# Side-chain changes in a minibinder against a phage major tail protein

The target is a major tail protein, possibly a single domain of it, from an unclassified member of the Caudoviricetes: MSYNLTRVLNKLPHMIECDLIDGFVSILKFGTNADVDTTTEEDIWSVGGTLTPLVNPETLTISSTEAFDILITGVNGDWDLVSETVSLDGTLDVVTSNEFIGVISAQISPDSPNVNAVNITGTSTVSDTVQFQILANYGQTEMTHFIVPKAHTAFMYSATVTSSRNDNARVRFQQAIDGTTYITKASFETNEAPTQFDFSTIPVSFEERSRIRTRAKATTNNTSVTAVYQILLVKNELLELL

The starting design is a 78-residue minibinder: DELEEAYEELLEEAVEKAIERAKEYDPDQISEETELTAVDVSVPSSSGLSLTANVMLQYTDADGKVQEVVIPGVHVTR

Here is the predicted structure of the unmutated complex.
């Protein structure tokens, strides 16, 4: 390698943001649940309740009473990262061309002059479960779910989890490898843990074909939970060179 | 010295507290009989009277697989 690796690594976040390093993708995951239940765990996403993972690949049926182009990013049945734009006309539901085993994010087209004024919902076409929702006035999903595509590794190097003022939630960060059997990888309470975790010295990594979710259970009524994760997604062939 | 011994006792207490929390927070995966050992401890802050630790615990699950779990923000005092 003709370039000094220390200098590259010191500038790596900036170079990734400028699309200068092939095979590295920096991802900011943001999610919130406005009213986490006190008796059952819920996912940290804007839909409420829990996301039912898609064991079998399915298309998504996208619905809204507004006309927007919706960019959906997720993982298909072969564990490949896929993106698809769906055009809603404001009256008819539209079915995606790709089949998904999970959604990473969805947003209205960046070229749209307006933000959505009503919800946009993505539902699995066969099993009829909500997979994502773009809340009215949000323009994009707020969900902490992530899926590591095949031939990639994800590194979480920063996490911030907070609850509403004077409220506490027990939080579990979970991974399922090659399926839907989740194992807890970190657990804490929002009052006891700092609101920010720095993993730069002990990075948490997730192997290819992993599903990642964050679940919370509140100790008080009317508790909201918000999470922000900084993730570096790296092609496995590049890790072998390091 | 005696300060070093006090620090080591705080670390032992932090690990014990982390183990108790792992069993409390995730009872479906970690039972009271599960043996957990600390495989990494980081200490983002400490004083002569207290410390805060992030503890990585290792255990064997019901399927016989080795698992790791992180318990962040464990506070202990003398």
């Amino acid at each position: 390698m003709s370039y000094n690796l220390t200098r590259v690594l010191n500038k790596l976040p900036h170079m990734i943001e400028c699309d200068l390093i092939d095979g590295f993708v920096s991802i900011l995951k943001f999610g919130t649940n406005a009213d986490v239940d006190t008796t059952t765990e819920e996912d940290i996403w804007s839909v409420g309740g829990t996301l039912t993972p898609l064991v079998n690949p399915e298309t998504l049926t996208i619905s809204s009473t507004e006309a927007f182009d919706i960019l959906i990013t997720g993982v298909n049945g072969d564990w490949d990262l896929v993106s698809e734009t769906v055009s809603l006309d404001g009256t008819l539901d539209v079915v995606t061309s790709n089949e998904f085993i999970g959604v990473i994010s969805a947003q209205i087209s960046p070229d749209s002059p307006n933000v959505n004024a009503v919800n946009i919902t993505g539902t699995s076409t066969v099993s009829d479960t909500v997979q994502f929702q773009i809340l009215a006035n949000y323009g994009q999903t707020e969900m902490t779910h992530f899926i590591v595509p095949k031939a990639h590794t994800a590194f979480m190097y920063s996490a911030t989890v907070t609850s509403s003022r004077n409220d506490n939630a027990r939080v579990r960060f979970q991974q399922a490898i090659d399926g839907t059997t989740y194992i807890t990888k970190a657990s804490f309470e929002t009052n006891e843990a700092p609101t920010q975790f720095d993993f730069s010295t002990i990075p948490v990594s997730f192997e290819e074909r992993s599903r990642i979710r964050t679940r919370a259970k509140a100790t008080t009524n009317n508790t909201s939970v918000t999470a922000v994760y900084q993730i570096l997604l790296v092609k496995n062939e590049l890790l072998e060179l390091l | 010295d005696e300060l070093e011994e006090a620090y080591e006792e705080l670390l032992e207490e932090a690990v014990e507290k982390a183990i108790e929390r792992a069993k409390e927070y995730d009872p479906d995966q970690i039972s009271e009989e599960t043996e957990l050992t600390a495989v990494d401890v980081s200490v983002p802050s400490s004083s002569g009277l207290s410390l805060t630790a992030n503890v990585m615990l290792q255990y064997t699950d019901a399927d016989g697989k080795v698992q790791e779990v992180v318990i962040p923000g464990v506070h202990v005092t003398r």

The site spans target strands carrying Arg170, Arg172, Ile183 through Glu189, and Phe197, along with a loop containing Phe199 and Ile202. The binder meets it with its first helix, the following loop and three strands, the third pairing with the target's backbone at Lys185 and Ser187. Every residue numbered 170 or higher below belongs to the target.

All structures here are computed, and each outcome is a calculated assessment of the interface, not a measurement. Each mutant is compared with the parent sequence, the best design up to that point.

## 1. Positions 24 and 71

What happens when we change glutamate 24 to glutamine and isoleucine 71 to valine? The calculation disfavors this mutant. In the parent sequence, Glu24 in the helix makes a backbone hydrogen bond to the target's Arg170, while Ile71 in the third strand only grazes Ser187. The mutant cannot be placed reliably on the target, so its contacts offer no explanation.

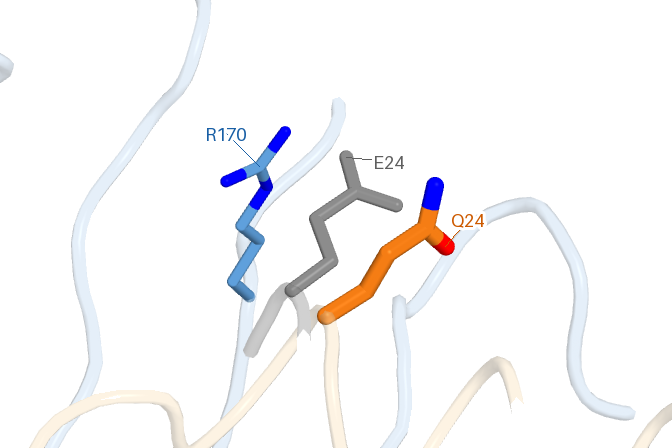
Glutamate 24 to glutamine beside Arg170, with the old side chain gray, the new one orange and the target blue. The close-ups each come from a single predicted structure, whose polar contacts are dashed; some don't hold up in repeat predictions, and the text doesn't count them.

## 2. Positions 26 and 70

How about aspartate 26 to asparagine, with valine 70 to leucine? This pair is strongly favored and gives us a new parent sequence.

In the binder's loop, Asn26 gives up the salt bridge to Arg172 but hydrogen-bonds to Arg172, Thr184 and Ser187; an amide can both donate and accept. In the third strand, Leu70 keeps the backbone pairing and adds packing on Ala186. Either change could account for the gain.

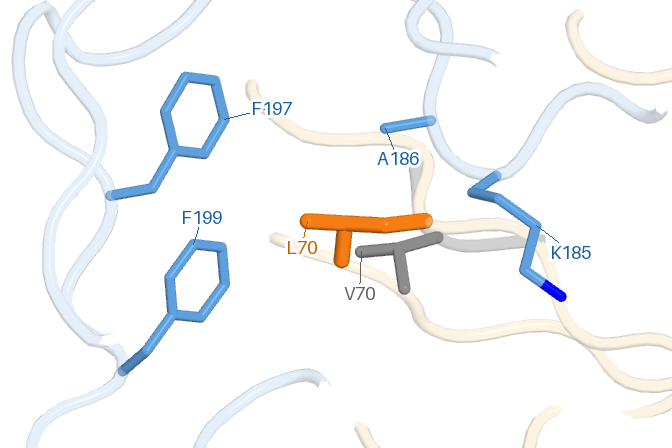
Valine 70 to leucine, with the target's Lys185, Ala186, Phe197 and Phe199.

## 3. Positions 28 and 59

Can the binder take aspartate 28 to glycine and tyrosine 59 to lysine? The result is predicted to be highly deleterious, and no dependable binding arrangement emerges. Asp28 forms a salt bridge with the target's Arg172, whereas Tyr59 in the second strand just brushes Ile183. Glycine removes the charge and may loosen the loop, though losing the tyrosine could also unsettle the fold.

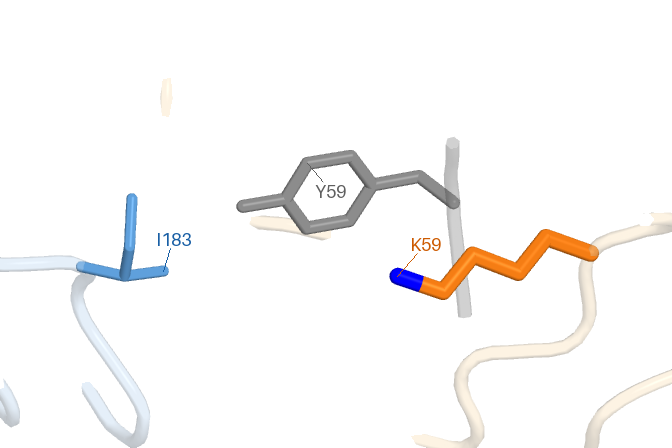
Tyrosine 59 to lysine near the target's Ile183, with the mutant laid onto the earlier design's pose.

## 4. Positions 25 and 71

What follows from tyrosine 25 to glutamine and isoleucine 71 to alanine? The mutant is disfavored. From the helix, Tyr25 lies against the target's Arg170, Ser187, Phe188 and Glu189. Glutamine hydrogen-bonds to Ser187 and the Phe188 backbone, but packs only on Arg170, and polar bonds may not repay the lost coverage. Ala71 hardly meets the target, just like isoleucine, but could leave a gap within the binder.

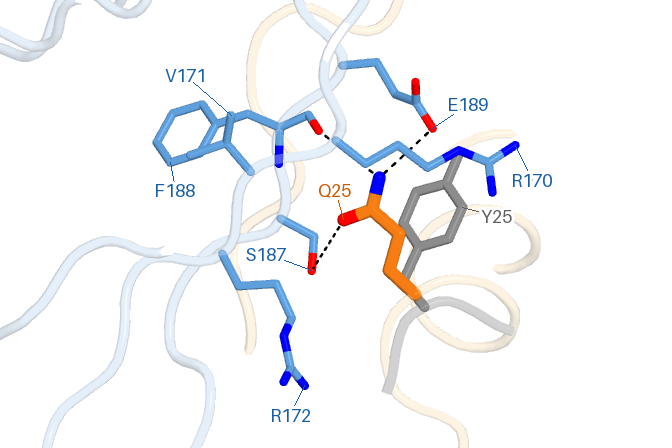
Tyrosine 25 to glutamine, with the target's Arg170, Ser187, Phe188 and Glu189.

## 5. Positions 70 and 72

Suppose we change leucine 70 to glutamine and proline 72 to serine? The calculation strongly disfavors it. Gln70 keeps the strand pairing and reaches the target's Phe199, while Ser72 adds a backbone hydrogen bond with Ser187. However, the packing of Pro72 on Phe188 disappears, as does that of Tyr25. Polar side chains are probably a poor match for this aromatic patch.

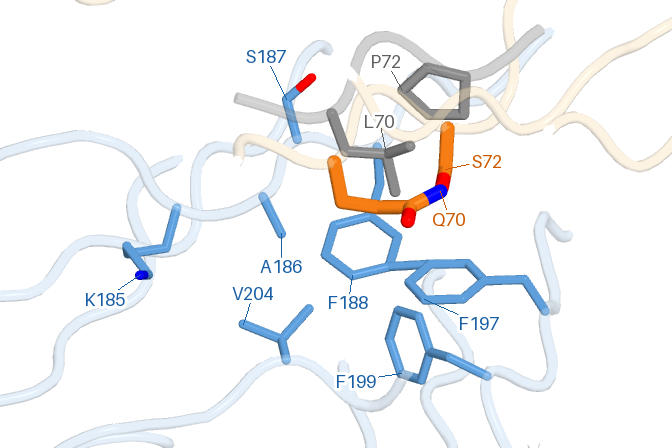
Leucine 70 to glutamine and proline 72 to serine, with the target's Ala186, Ser187, Phe188, Phe197 and Phe199.

## 6. Positions 69 and 70

What do valine 69 to tryptophan and leucine 70 to valine do? They are predicted to be very deleterious, leaving the binder's position uncertain. Val69 normally rests on the target's Thr184, Lys185 and Ala186, where an indole may be too large. Valine at 70 is compatible with the starting complex, which points toward the tryptophan, although the reversion may cost something too.

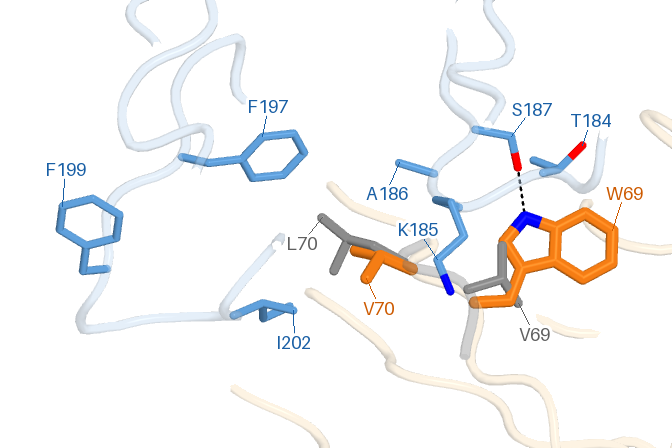
Valine 69 to tryptophan and leucine 70 to valine, with the target's Thr184 through Ser187, Phe197, Phe199 and Ile202.

## 7. Positions 29 and 67

Where do glutamine 29 to glutamate and glutamine 67 to arginine lead? This mutant is favored and becomes the parent sequence.

Glu29 in the loop keeps the hydrogen bonds to the target's Thr184 and adds a salt bridge to Arg172, beside that of Asp28. Arg67 packs on Ile183 just as glutamine does. The new charge pair is the likelier benefit, though it is not tested alone, and it comes despite lost contacts between the third strand and Lys185.

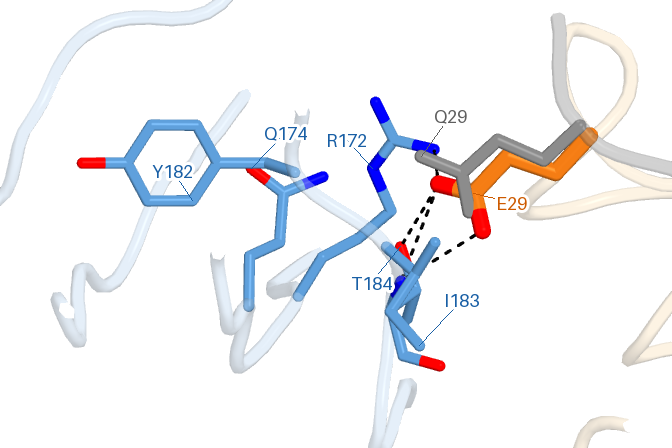
Glutamine 29 to glutamate, with the target's Arg172, Gln174, Tyr182, Ile183 and Thr184.

## 8. Positions 28 and 42

How does the design respond to aspartate 28 to tryptophan and serine 42 to threonine? It is heavily disfavored. Trp28 packs on the target's Arg172 but cannot form the salt bridge, and Asn26 loses its hydrogen bond to that arginine. In the first strand, Thr42 fails to hold serine's contact with Ile202. As with glycine at 28, the missing acid is a plausible cause, but two regions suffer at once.

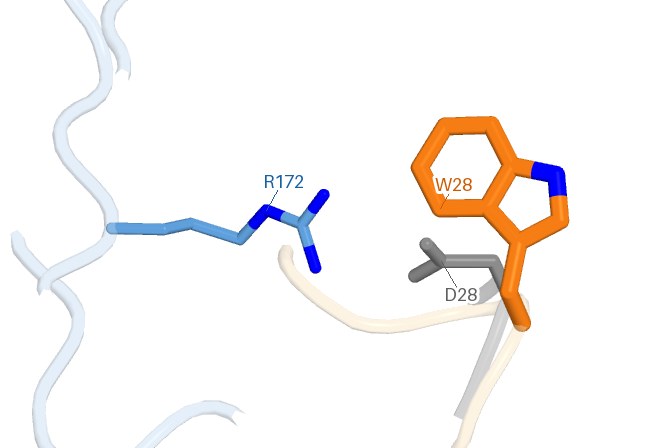
Aspartate 28 to tryptophan beside the target's Arg172.

## 9. Positions 26 and 28

What if we change asparagine 26 to aspartate and aspartate 28 to threonine? The prediction is strongly deleterious, with no trustworthy model of the complex. The loop's net charge is unchanged, but the amide that bonds to the target's Arg172, Thr184 and Ser187 is gone, as is the salt-bridging acid at 28. This suggests that the placement of the charge matters, beyond its total.

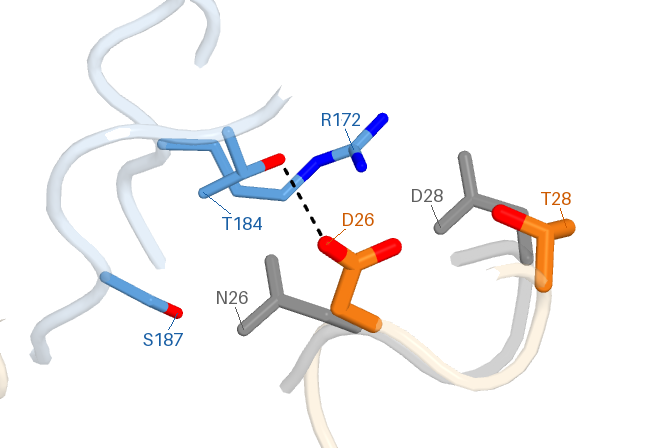
Asparagine 26 to aspartate and aspartate 28 to threonine, with the target's Arg172, Thr184 and Ser187.

## 10. Positions 67 and 72

What comes of arginine 67 to glutamate and proline 72 to phenylalanine? The calculation disfavors them by a wide margin. Glu67 trades packing on the target's Ile183 for a salt bridge with Lys185. Phe72 keeps Phe188 and Phe197, adds Ala186 and bonds to the Ser187 backbone. Yet the binder's Tyr25 comes away from Ser187 and Phe188. Serine at 72 also accompanies lost Tyr25 packing, so proline may help seat the helix.

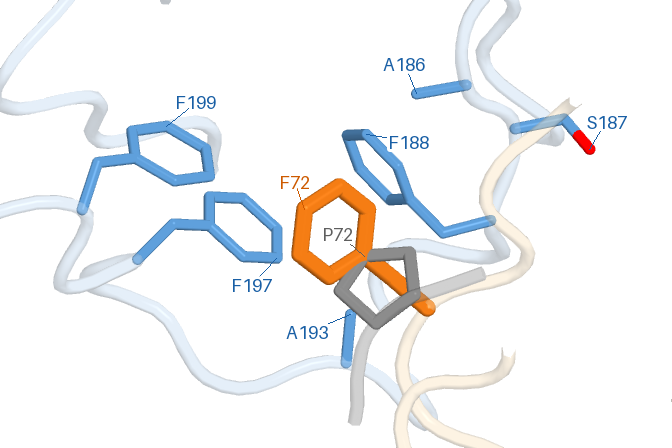
Proline 72 to phenylalanine, with the target's Ala186, Ser187, Phe188, Phe197 and Phe199.

## 11. Position 24

And glutamate 24 to tryptophan, alone? This change is predicted to be beneficial and is carried into the parent sequence.

Glu24 forms a salt bridge with the target's Arg170 but sits near the like charge of Glu189. Trp24 makes no lasting target contact. Instead, Tyr25 gains a backbone hydrogen bond to Arg170, and Asn54 engages Asp198 and Ile202, so the benefit seems indirect. Relieved repulsion may contribute, but cannot be assumed: glutamine also removes the charge, and is disfavored alongside valine 71 in the starting design.

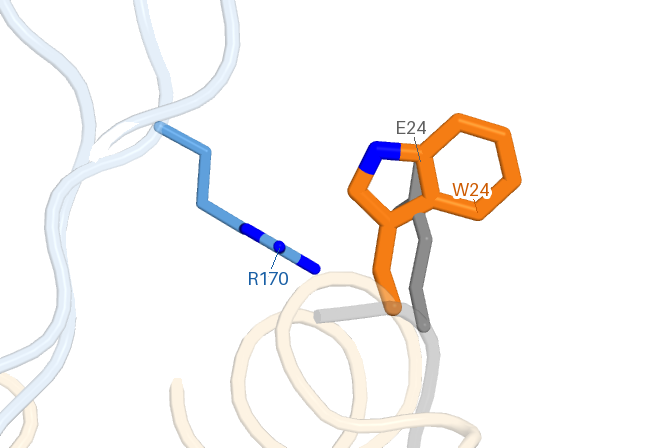
Glutamate 24 to tryptophan near the target's Arg170.

## 12. Positions 25 and 67

What is the effect of tyrosine 25 to leucine and arginine 67 to glutamine? Together they are predicted to be neutral, and the parent sequence stays. Leu25 preserves the backbone bond to the target's Arg170 and the packing on Arg170, Ser187 and Phe188, missing only Glu189. Gln67 still lies on Ile183. Unless the effects cancel, neither the aromatic ring nor the positive charge is essential.

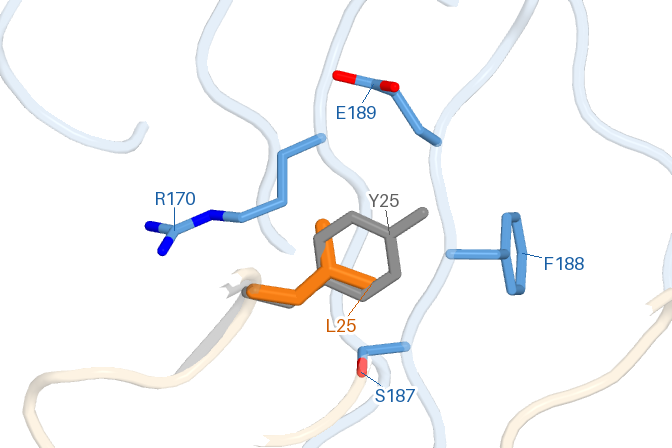
Tyrosine 25 to leucine, with the target's Arg170, Ser187, Phe188 and Glu189.

## 13. Position 68

What does glutamate 68 to aspartate do? It is disfavored by the calculation. Both acids only skim the target's Thr184 and Lys185, so direct contacts do not explain this. Nearby, Val69 loses Ala186, and Leu70 and Asn54 lose Ile202. Aspartate generally suits β-strands less well than glutamate, and may disturb how the third strand sits.

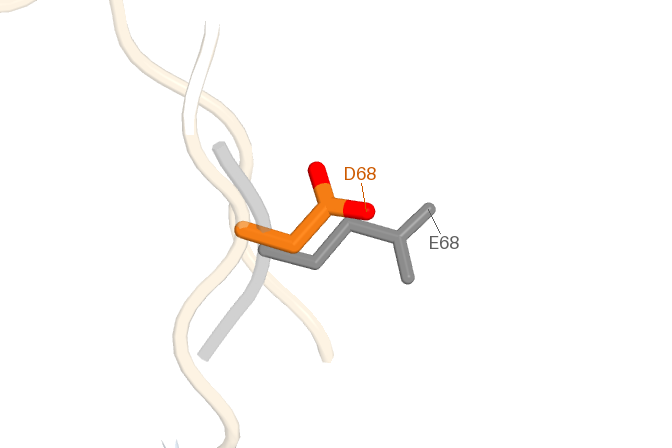
Glutamate 68 to aspartate, with no target residue close enough to be drawn.

## 14. Position 70

How does leucine 70 to histidine fare? The change is predicted to be deleterious. Leu70 now nestles among the target's Ala186, Phe199, Ile202 and Val204, and histidine touches the same residues with the backbone pairing intact. The difference is probably chemical: burying a polar ring among hydrocarbons costs it hydrogen bonds with water. Because this change comes alone, it is good evidence for leucine.

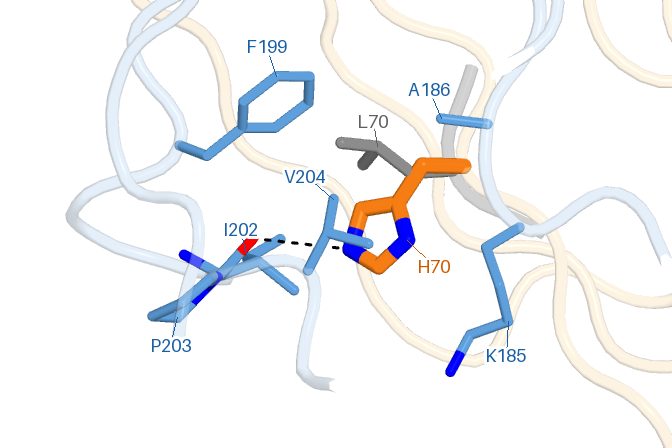
Leucine 70 to histidine, with the target's Ala186, Phe199, Ile202 and Val204.

## 15. Positions 26 and 29

What should we expect from asparagine 26 to isoleucine and glutamate 29 to arginine? The mutant is strongly disfavored and finds no convincing placement. In the parent sequence, both loop residues make polar bonds to the target's Arg172 and Thr184. Isoleucine's side chain cannot hydrogen-bond, and Arg29 would bring a positive charge toward Arg172. Either could undo the loop's fit.

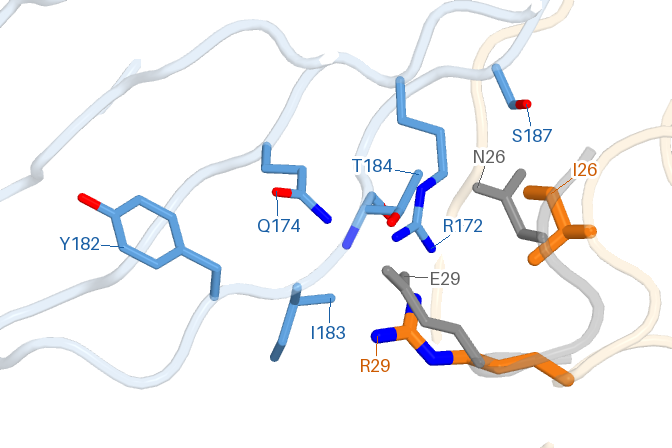
Asparagine 26 to isoleucine and glutamate 29 to arginine, with the target's Arg172, Ile183, Thr184 and Ser187.

## 16. Positions 25 and 54

Now consider tyrosine 25 to histidine with asparagine 54 to leucine: what results? The calculation disfavors the pair. His25 retains tyrosine's packing and adds hydrogen bonds to the target's Ser187 and Glu189. In the second strand, Leu54 loses the bond to the Asp198 backbone and the packing on Phe199, and scarcely reaches Ile202. The visible loss is at 54, though greater polarity at 25 may also cost something.

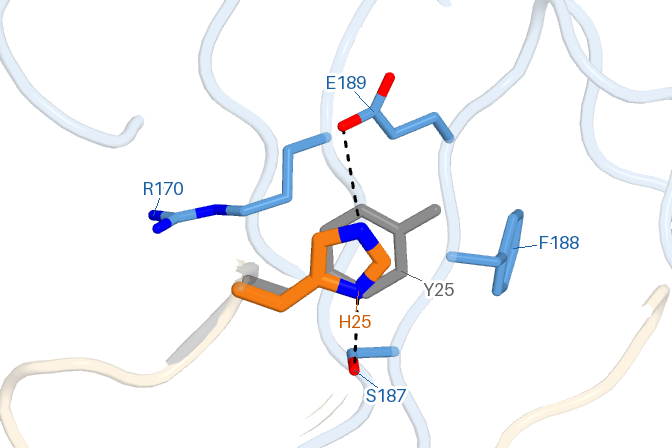
Tyrosine 25 to histidine, with the target's Arg170, Ser187, Phe188 and Glu189.

## 17. Positions 70 and 71

What about leucine 70 to tryptophan and isoleucine 71 to leucine? These are predicted to be severely deleterious. Trp70 keeps the backbone pairing and Ala186, but loses the target's Phe199, Ile202 and Val204. The binder's Asp40 and Ser42 also leave Ile202, and Asn54 releases Asp198. Leu71 remains marginal to the interface, so the likely explanation is an indole too bulky for the pocket.

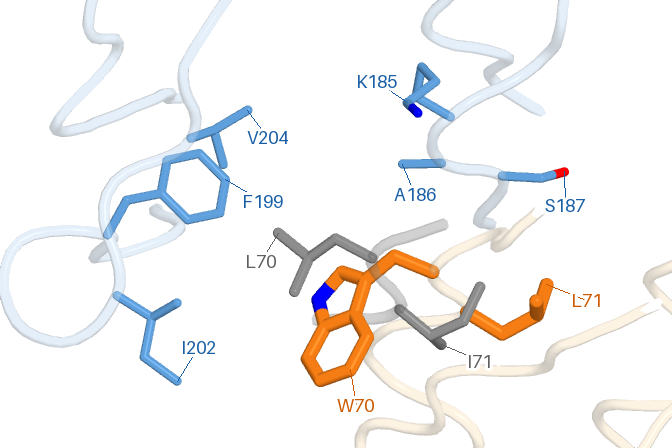
Leucine 70 to tryptophan and isoleucine 71 to leucine, with the target's Ala186, Ser187, Phe199, Ile202 and Val204.

## What this target wants from a binder

The best design is the mutant from trial 11: DELEEAYEELLEEAVEKAIERAKWYNPDEISEETELTAVDVSVPSSSGLSLTANVMLQYTDADGKVREVLIPGVHVTR

It differs from the start by Trp24, Asn26, Glu29, Arg67 and Leu70. The calculation strongly favors it over the starting design and models its interface with confidence.

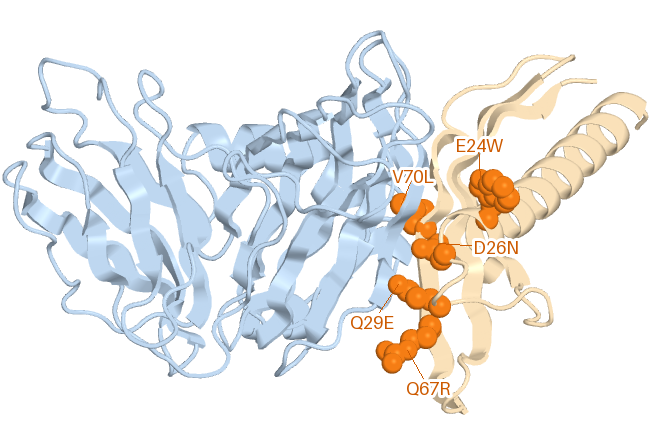
The final complex, with the target pale blue, the binder pale orange and the side chains that differ from the start as orange spheres.

The predictions favor a binder strand paired with the target's Lys185 and Ser187, carrying compact nonpolar side chains: Val69 against Thr184 through Ala186, Leu70 in the pocket of Ala186, Phe199, Ile202 and Val204, and Pro72 on Phe188 and Phe197. Around the target's Arg172 and Thr184, they favor a polar loop with an amide at 26 and acids at 28 and 29. Tyrosine or leucine at 25 covers Arg170, Ser187 and Phe188, while Asn54 reaches the Asp198 backbone. Trp24 appears to help indirectly, and arginine or glutamine serves at 67.

The predictions argue against polar or oversized residues at 70, bulk at 69, replacing Pro72, removing the loop's acids and shortening Glu68. Ile71 is also best left alone, since every mutant that alters it is disfavored. Much of this evidence comes from paired changes, so the support is most direct for Trp24, Glu68 and Leu70.